Interviewer: The target is a transcriptional regulator from Actinomycetes: MRRLGELEAEIMDCLWKWGRPATVREVVDDINAHRPAAYTTVMTVATILYNKGWLTREKQGQAWLYTPVRSREAYSAALMEDALAASEDRSAALVHFVEGMTDDEVSALREALRSTGRGL

The starting nanobody, numbered sequentially along its chain, is: DVQLVESGGGLVNPGGSLRLSCAASGRISDDDIIGWFRQAPGKEREFVVAIIWDLALNDAVSLEGRFTISRDNAKNTVYLQINSLRPEDTAVYYCASGSYEGDAAFLVPEKYKYWGQGTLVTVSS

In silico complex, binder last:
């Protein structure tokens, strides 16, 4: 899974936090609360995200409504899978990863393994 | 390395049309953007339009839909169709190659690595 660029990440962050379909105008207004962003620039990058399969869209009146294809957590999991797949020694990589976890994260990992039947 | 050669500039009457070509040589990757910029006398280079894959990347409504970009992958060439030409369109037109990085860098000349020599478009009055 390819990493998001700066404006791509801003667009995805808006859509992920809202959890509903949204227009480019809504995204532009949210970004402009923190920094200037031109409507046409955001529209262009949103169209690129749609063509790359990060967004679906549906016409509503005169505007497109955009929806992320994957949740933020699914995207994060895909990045983790890619990083692990790039490793020569996946077991060593997992040991290093677990060594960096907080106690809360370790607890969550144990529960995930138990609930999926992989903790035997 | 990429080499870019523009052609098709010339003298044209107001209201006329012109098609500029940007022939690319060398390796073009999937995420490469080909952009058109123009520079009028005494002005800075101005973004016109760019293309990635078959998708046109536009910035502003100020060009009023008079500029259309296309590409022919078999010839490794990008085209800029300019319609309804006005004296204000008089400029040297440059094509340039850069990489898409998921931001608005396609608007900024400094983010393009390879540039053609330019082709002069003159619109008589």
């Amino acid at each position: 899974m390819r990493r998001l660029g700066e404006l791509e990440a801003e667009i995805m962050d808006c859509l992920w936090k809202w959890g509903r379909p949204a227009t480019v105008r809504e995204v532009v207004d949210d970004i402009n609360a923190h920094r200037p962003a031109a409507y046409t620039t955001v529209m262009t990058v949103a169209t690129i995200l749609y063509n790359k399969g990060w967004l679906t869209r549906e016409k509503q009146g005169q505007a497109w409504l955009y929806t992320p294809v994957r949740s933020r957590e699914a995207y994060s999991a895909a990045l983790m899978e890619d990083a692990l797949a790039a490793s020569e020694d996946r077991s060593a990589a997992l040991v290093h990863f677990v060594e960096g976890m907080t106690d809360d994260e370790v607890s969550a990992l144990r529960e995930a393994l138990r609930s999926t039947g992989r903790g035997l | 390395d990429v080499q870019l050669v523009e052609s098709g500039g010339g003298l044209v009457n107001p209201g006329g049309s012109l098609r500029l070509s940007c022939a690319a040589s060398g390796r073009i990757s999937d995420d490469d953007i080909i952009g058109w910029f123009r520079q009028a006398p005494g002005k800075e280079r101005e973004f016109v339009v760019a293309i990635i894959w078959d998708l046109a990347l536009n910035d502003a409504v100020s060009l009023e839909g008079r500029f259309t970009i296309s590409r022919d992958n078999a010839k490794n060439t990008v085209y800029l169709q300019i319609n309804s030409l006005r004296p204000e369109d008089t400029a040297v037109y440059y094509c340039a190659s850069g990489s898409y990085e998921g931001d608005a860098a396609f608007l900024v000349p400094e983010k393009y690595k390879y540039w053609g020599q330019g082709t002069l478009v003159t619109v008589s009055s």

Designer: Every structure and binding outcome here is a computer prediction, not a measurement.

Interviewer: Does V108Y bring about stronger binding than that of the starting design?

Designer: No, predicted binding weakens. The binder's Val108, in CDR3, has no stable contact with the target, and with tyrosine there the complex cannot be placed reliably. The contacts don't explain the loss.

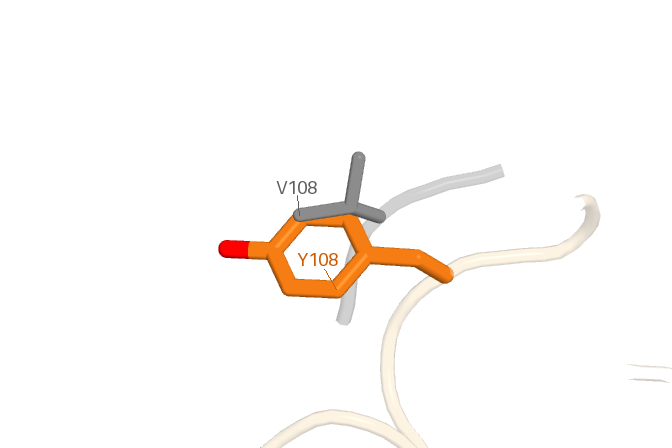
V108Y, with no target residue near enough to draw; close-ups show old side chains gray, new ones orange and target residues blue. Dashes in these pictures mark polar contacts in a single prediction; the text follows the consensus of the predictions, so the two can differ.

Interviewer: True or false: L57H+G102N+F106N would cost the binder some of its binding.

Designer: False; predicted binding is about the same, so the starting design stays. The binder's Leu57 and Phe106 both lose their packing against target Thr44, with His57 only grazing target Ile48. In CDR3, Gly102 had backbone hydrogen bonds to target Leu7 and Glu8; Asn102 instead bonds to the backbone of target Arg3 and rests against Leu4 and Gly5. New contacts may compensate: binder Ile52 meets target Ile48, and binder Asp103 engages target Leu7.

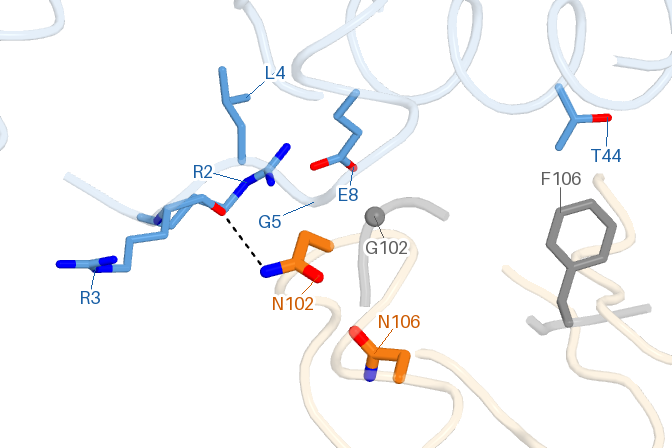
G102N+F106N, with target Arg3, Leu4, Gly5, Glu8 and Thr44.

Interviewer: In your opinion, does D103I push affinity up or down?

Designer: Down, in the prediction. Asp103 in CDR3 only brushes target Leu7 and Val45. Isoleucine might seem suited to those hydrophobic neighbours, but the candidate has no dependable binding mode. Perhaps a branched, nonpolar residue disturbs the loop's shape.

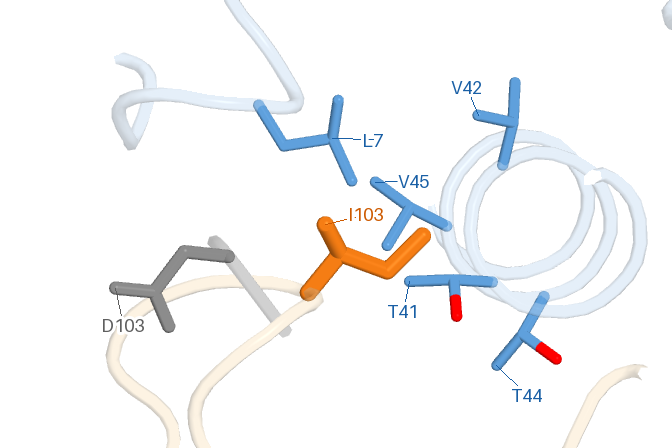
D103I laid onto the earlier pose, with target Leu7, Thr41 and Val45.

Interviewer: Explain what A105G does to binding.

Designer: It enhances predicted binding, and this candidate becomes the running best. Neither residue at this CDR3 position holds a contact with the target, but binder Ile52 now packs against target Ile48. Glycine permits backbone angles that alanine disfavors, so it may help the binding loops settle.

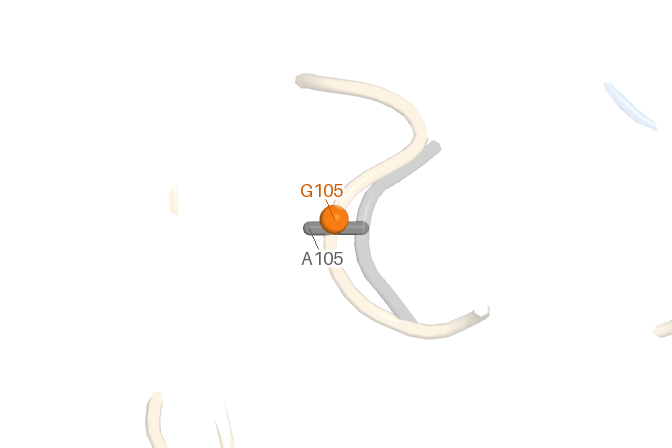
A105G, with no target residue near enough to draw.

Interviewer: Is N58L+G98L+A104G likely to hurt the interaction?

Designer: No, the modelled interaction stays about the same, and the edits are not kept. In CDR2, Asn58 skims target Thr40, Thr41 and Thr44, whereas Leu58 skims only Thr40. In CDR3, position 98 stays out of steady contact and position 104 still grazes target Thr41. Binder Ala60 gains packing against target Thr40, without a net benefit.

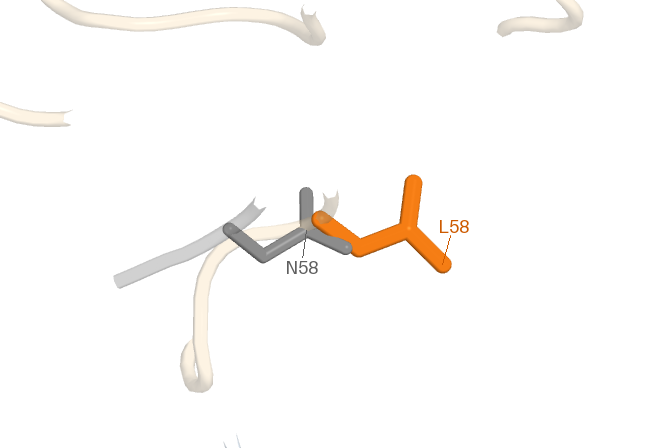
N58L, with no target residue near enough to draw.

Interviewer: Does L55G+G102R+F106V give stronger binding than the running best?

Designer: No, predicted binding weakens greatly, and no convincing complex emerges. Previously, binder Leu55 lay against target Thr47 and Ile48, binder Phe106 against target Thr41, and binder Gly102 bonded to the backbone of target Glu6, Leu7 and Glu8. Shrinking two hydrophobic side chains could remove packing, while arginine could crowd the backbone pairing. These effects can't be separated here.

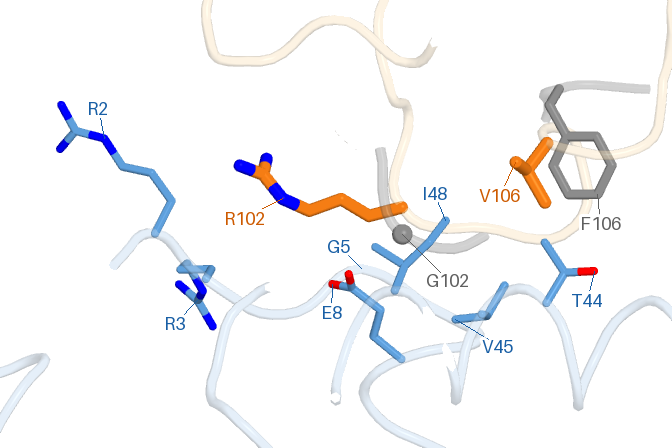
G102R+F106V, with target Arg3, Gly5, Glu8, Thr44 and Ile48.

Interviewer: True or false: W53H+Y100M+E101Y would cost some binding.

Designer: True, much of the predicted binding is lost, leaving the binder's placement uncertain. Trp53 in CDR2 covered target Ile48, Asn51 and Lys52. Tyr100 in CDR3 packed against target Glu8 and Ile48 and hydrogen-bonded to Glu8, while binder Glu101 only skirted target Gly5 and Glu6. Histidine is smaller than tryptophan and methionine lacks tyrosine's hydroxyl, so those two edits are plausible causes.

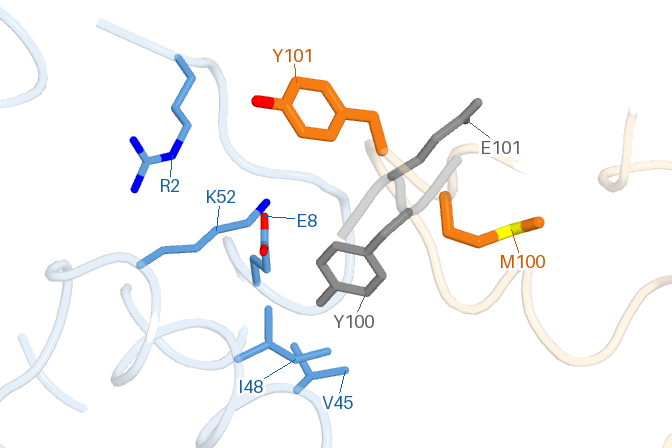
Y100M+E101Y laid onto the earlier pose, with target Glu8, Ile48 and Lys52.

Interviewer: Which way does I52M+A104G+L107P push affinity?

Designer: Up, as computed, making this the running best. Met52 in CDR2 touches target Ile48 more lightly than Ile52 did. In CDR3, Gly104 brushes target Leu7 and Val45 as well as Thr41, and Pro107 just reaches Thr41, where leucine had no lasting contact. Binder Asp103 also no longer sits close to target Glu6. Less repulsion between those negative charges, or a loop stiffened by proline, may help. No single edit can take the credit, and A104G was already in a neutral combination.

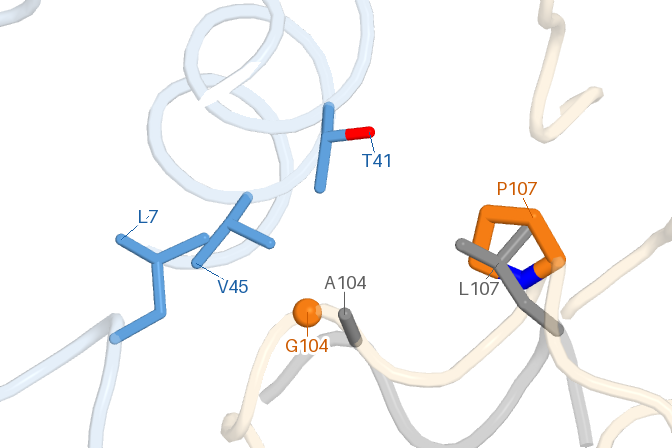
A104G+L107P, with target Leu7, Thr41 and Val45.

Interviewer: Explain what N58H+G98I+F106Y does to binding.

Designer: It enhances modelled binding, and all three edits join the running best. Binder Phe106 packed against target Thr41 and Thr44; Tyr106 keeps the Thr44 packing and adds a hydrogen bond to it. Threonine offers both a methyl and a hydroxyl, so tyrosine is a natural partner. Binder His58 grazes target Thr40 and Thr44 as asparagine did, and binder Ile98 makes no steady contact. The new bond is a likely contributor, though it isn't tested alone.

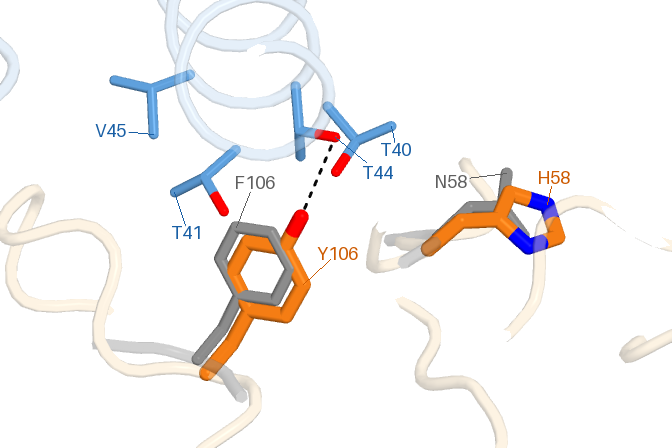
F106Y+N58H, with target Thr40, Thr41, Thr44 and Val45.

Interviewer: Is G102Y likely to hurt the interaction?

Designer: Yes, it is predicted to hurt badly, with no reliable fit remaining. Binder Gly102 pairs backbone to backbone with target Glu6, Leu7 and Glu8, and such a close approach probably leaves little room for a ring. Asparagine was tolerated earlier, but alongside other edits and with a different set of contacts.

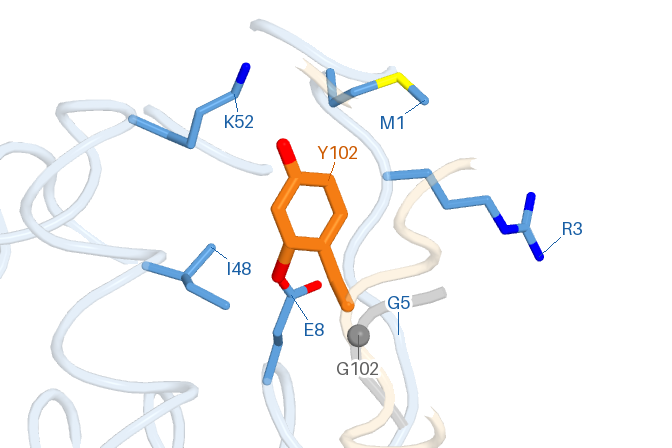
G102Y, with target Met1, Arg3, Gly5 and Glu8.

Interviewer: Does D31L bring about stronger binding than that of the running best?

Designer: No, computed binding weakens sharply. Asp31 in CDR1 forms a salt bridge with target Lys52, whereas uncharged leucine finds no stable partner. Binder Tyr100 also loses its packing against that lysine, suggesting that the aspartate both attracts Lys52 and holds it in place.

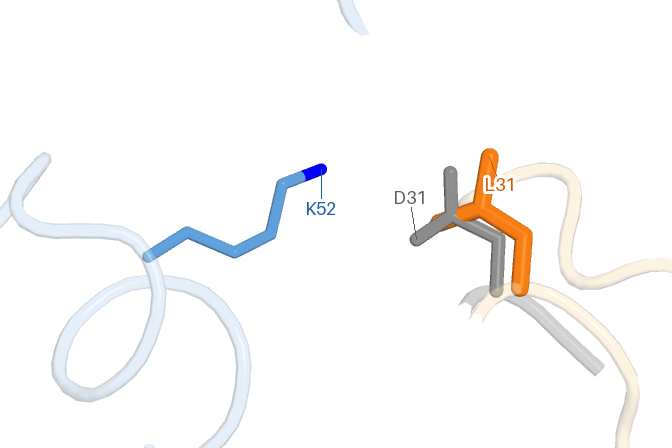
D31L, with target Lys52.

Interviewer: True or false: M52I+L55Y+L57Y would cost some binding.

Designer: True, and the predicted loss is large. Among these CDR2 residues, Ile52 regains packing against target Ile48, and Tyr57 meets target Thr44 as leucine did. Tyr55, however, leaves target Thr47 and Ile48 for Asn51. Binder Trp53 loses target Ile48 and Asn51, and binder Tyr100 loses target Lys52. The larger rings may displace neighbours that already fit well.

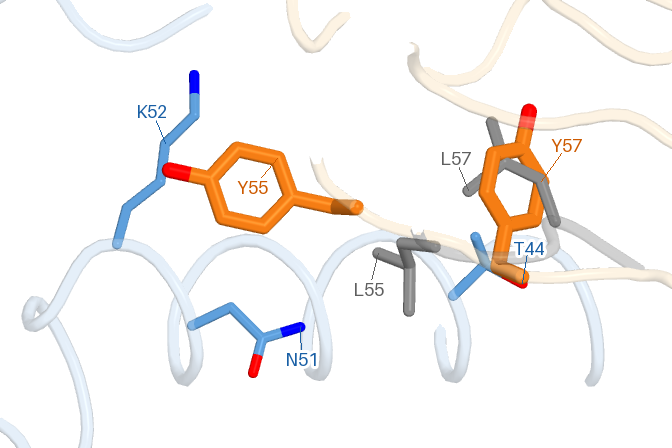
L55Y+L57Y, with the old binder laid onto the new pose beside target Thr44, Asn51 and Lys52.

Interviewer: Would you say H58M+D59W+Y100G pushes affinity up or down?

Designer: Far down, by prediction, and no credible arrangement is found. In CDR2, His58 lightly touched target Thr40 and Thr44, and Asp59 only Thr40. Binder Tyr100 did much more, bonding to target Glu8 and lying against Glu8, Ile48 and Lys52. Removing that side chain is the obvious suspect, although a bulky Trp59 could also interfere.

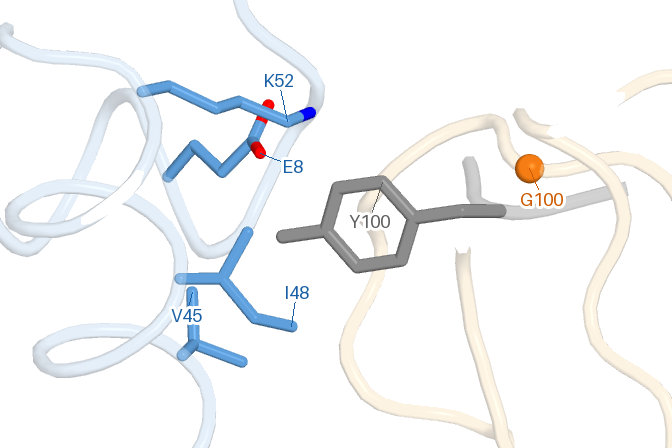
Y100G, with target Glu8, Val45, Ile48 and Lys52.

Interviewer: Explain what D59Y+D103N+G104S does to binding.

Designer: It impairs predicted binding. Binder Tyr59 gains a backbone hydrogen bond with target Thr40, and binder Ser104 packs against target Thr41, both formerly glancing contacts. Binder Asn103 grazes target Leu7 and Val45 instead of Glu6 and Leu7, and binder Met52 settles against target Ile48. These apparent gains don't explain the decline.

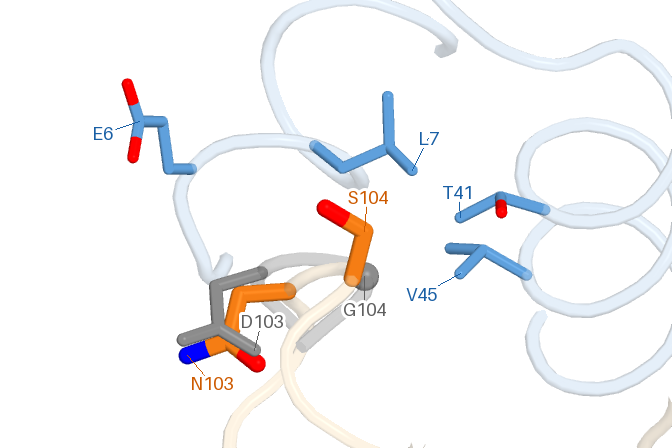
G104S+D103N, with target Glu6, Leu7, Thr41 and Val45.

Interviewer: Is L55F+D59A+G102A likely to hurt the interaction?

Designer: Yes, severely in the prediction, which gives no trustworthy complex. Phenylalanine may fit poorly where binder Leu55 met target Thr47 and Ile48, and even a methyl at binder position 102 may disrupt the pairing with target Glu6 through Glu8. Binder Asp59 had only a faint contact with target Thr40 to lose. The blame can't be assigned to one edit.

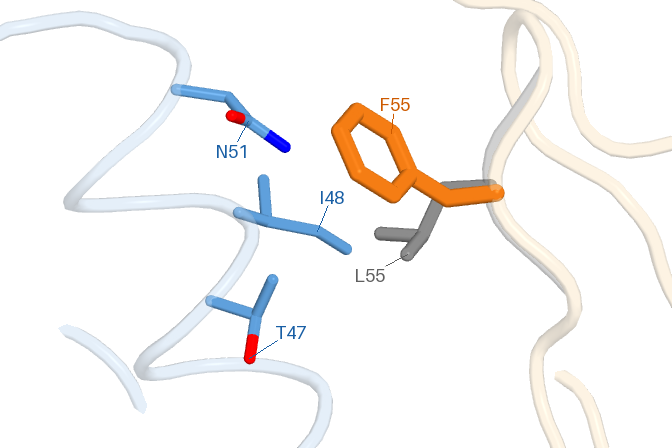
L55F laid onto the earlier pose, with target Thr47, Ile48 and Asn51.

Interviewer: Does M52V+H58Q+G104A give stronger binding than the running best?

Designer: No, expected binding weakens greatly. Binder Val52 still brushes target Ile48, while Gln58 loses histidine's light contacts with target Thr40 and Thr44. Binder Ala104 presses against target Thr41, which glycine only grazed, and binder Trp53 loses target Asn51. Together, these modest changes may shift how the loops sit.

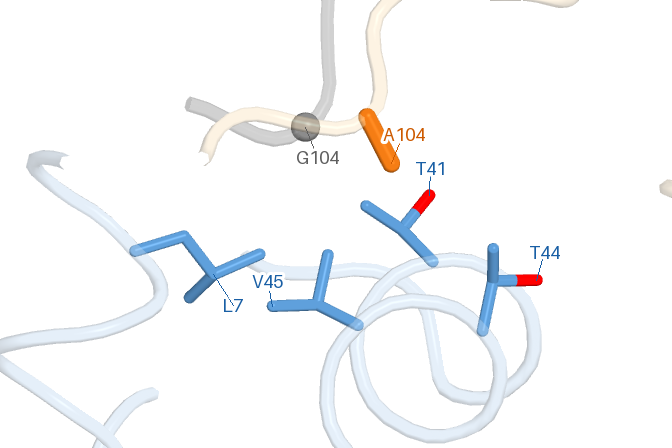
G104A, with target Leu7, Thr41, Thr44 and Val45.

Interviewer: Which design is best overall?

Designer: The one carrying I52M+N58H+G98I+A104G+A105G+F106Y+L107P. It is predicted to bind far better than the start, with moderate confidence in its interface: DVQLVESGGGLVNPGGSLRLSCAASGRISDDDIIGWFRQAPGKEREFVVAIMWDLALHDAVSLEGRFTISRDNAKNTVYLQINSLRPEDTAVYYCASISYEGDGGYPVPEKYKYWGQGTLVTVSS

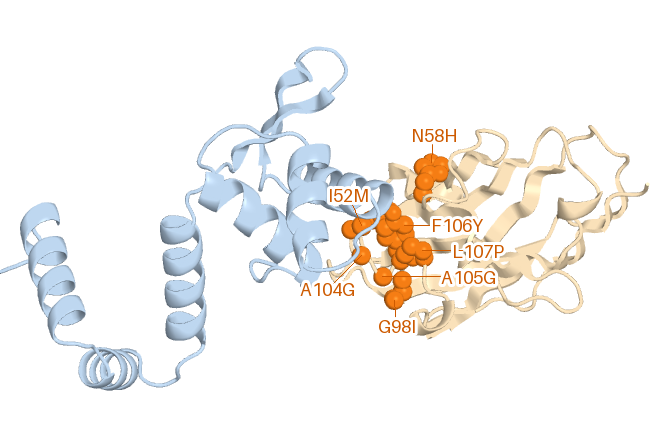
The final complex, with the target pale blue, the binder pale orange and side chains that differ from the start as orange spheres.

Interviewer: What does this target want from a binder?

Designer: The predictions favor hydrophobic cover along the target's helical surface from Thr40 to Lys52: binder Trp53 over Ile48, Asn51 and Lys52, binder Leu55 on Thr47 and Ile48, and binder Leu57 on Thr44. They also favor specific polar partners: binder Asp31 for target Lys52, binder Tyr100 for target Glu8, and probably binder Tyr106 for target Thr44. Framework Ala60 adds a backbone hydrogen bond with target Thr40.

In CDR3, they favor glycine at 102 for backbone pairing with target Glu6 through Glu8, glycine at 105 and, less certainly, glycine at 104. They disfavor leucine at binder position 31, tyrosine at 102 and isoleucine at 103, along with combinations that replace Trp53, Leu55 or Tyr100.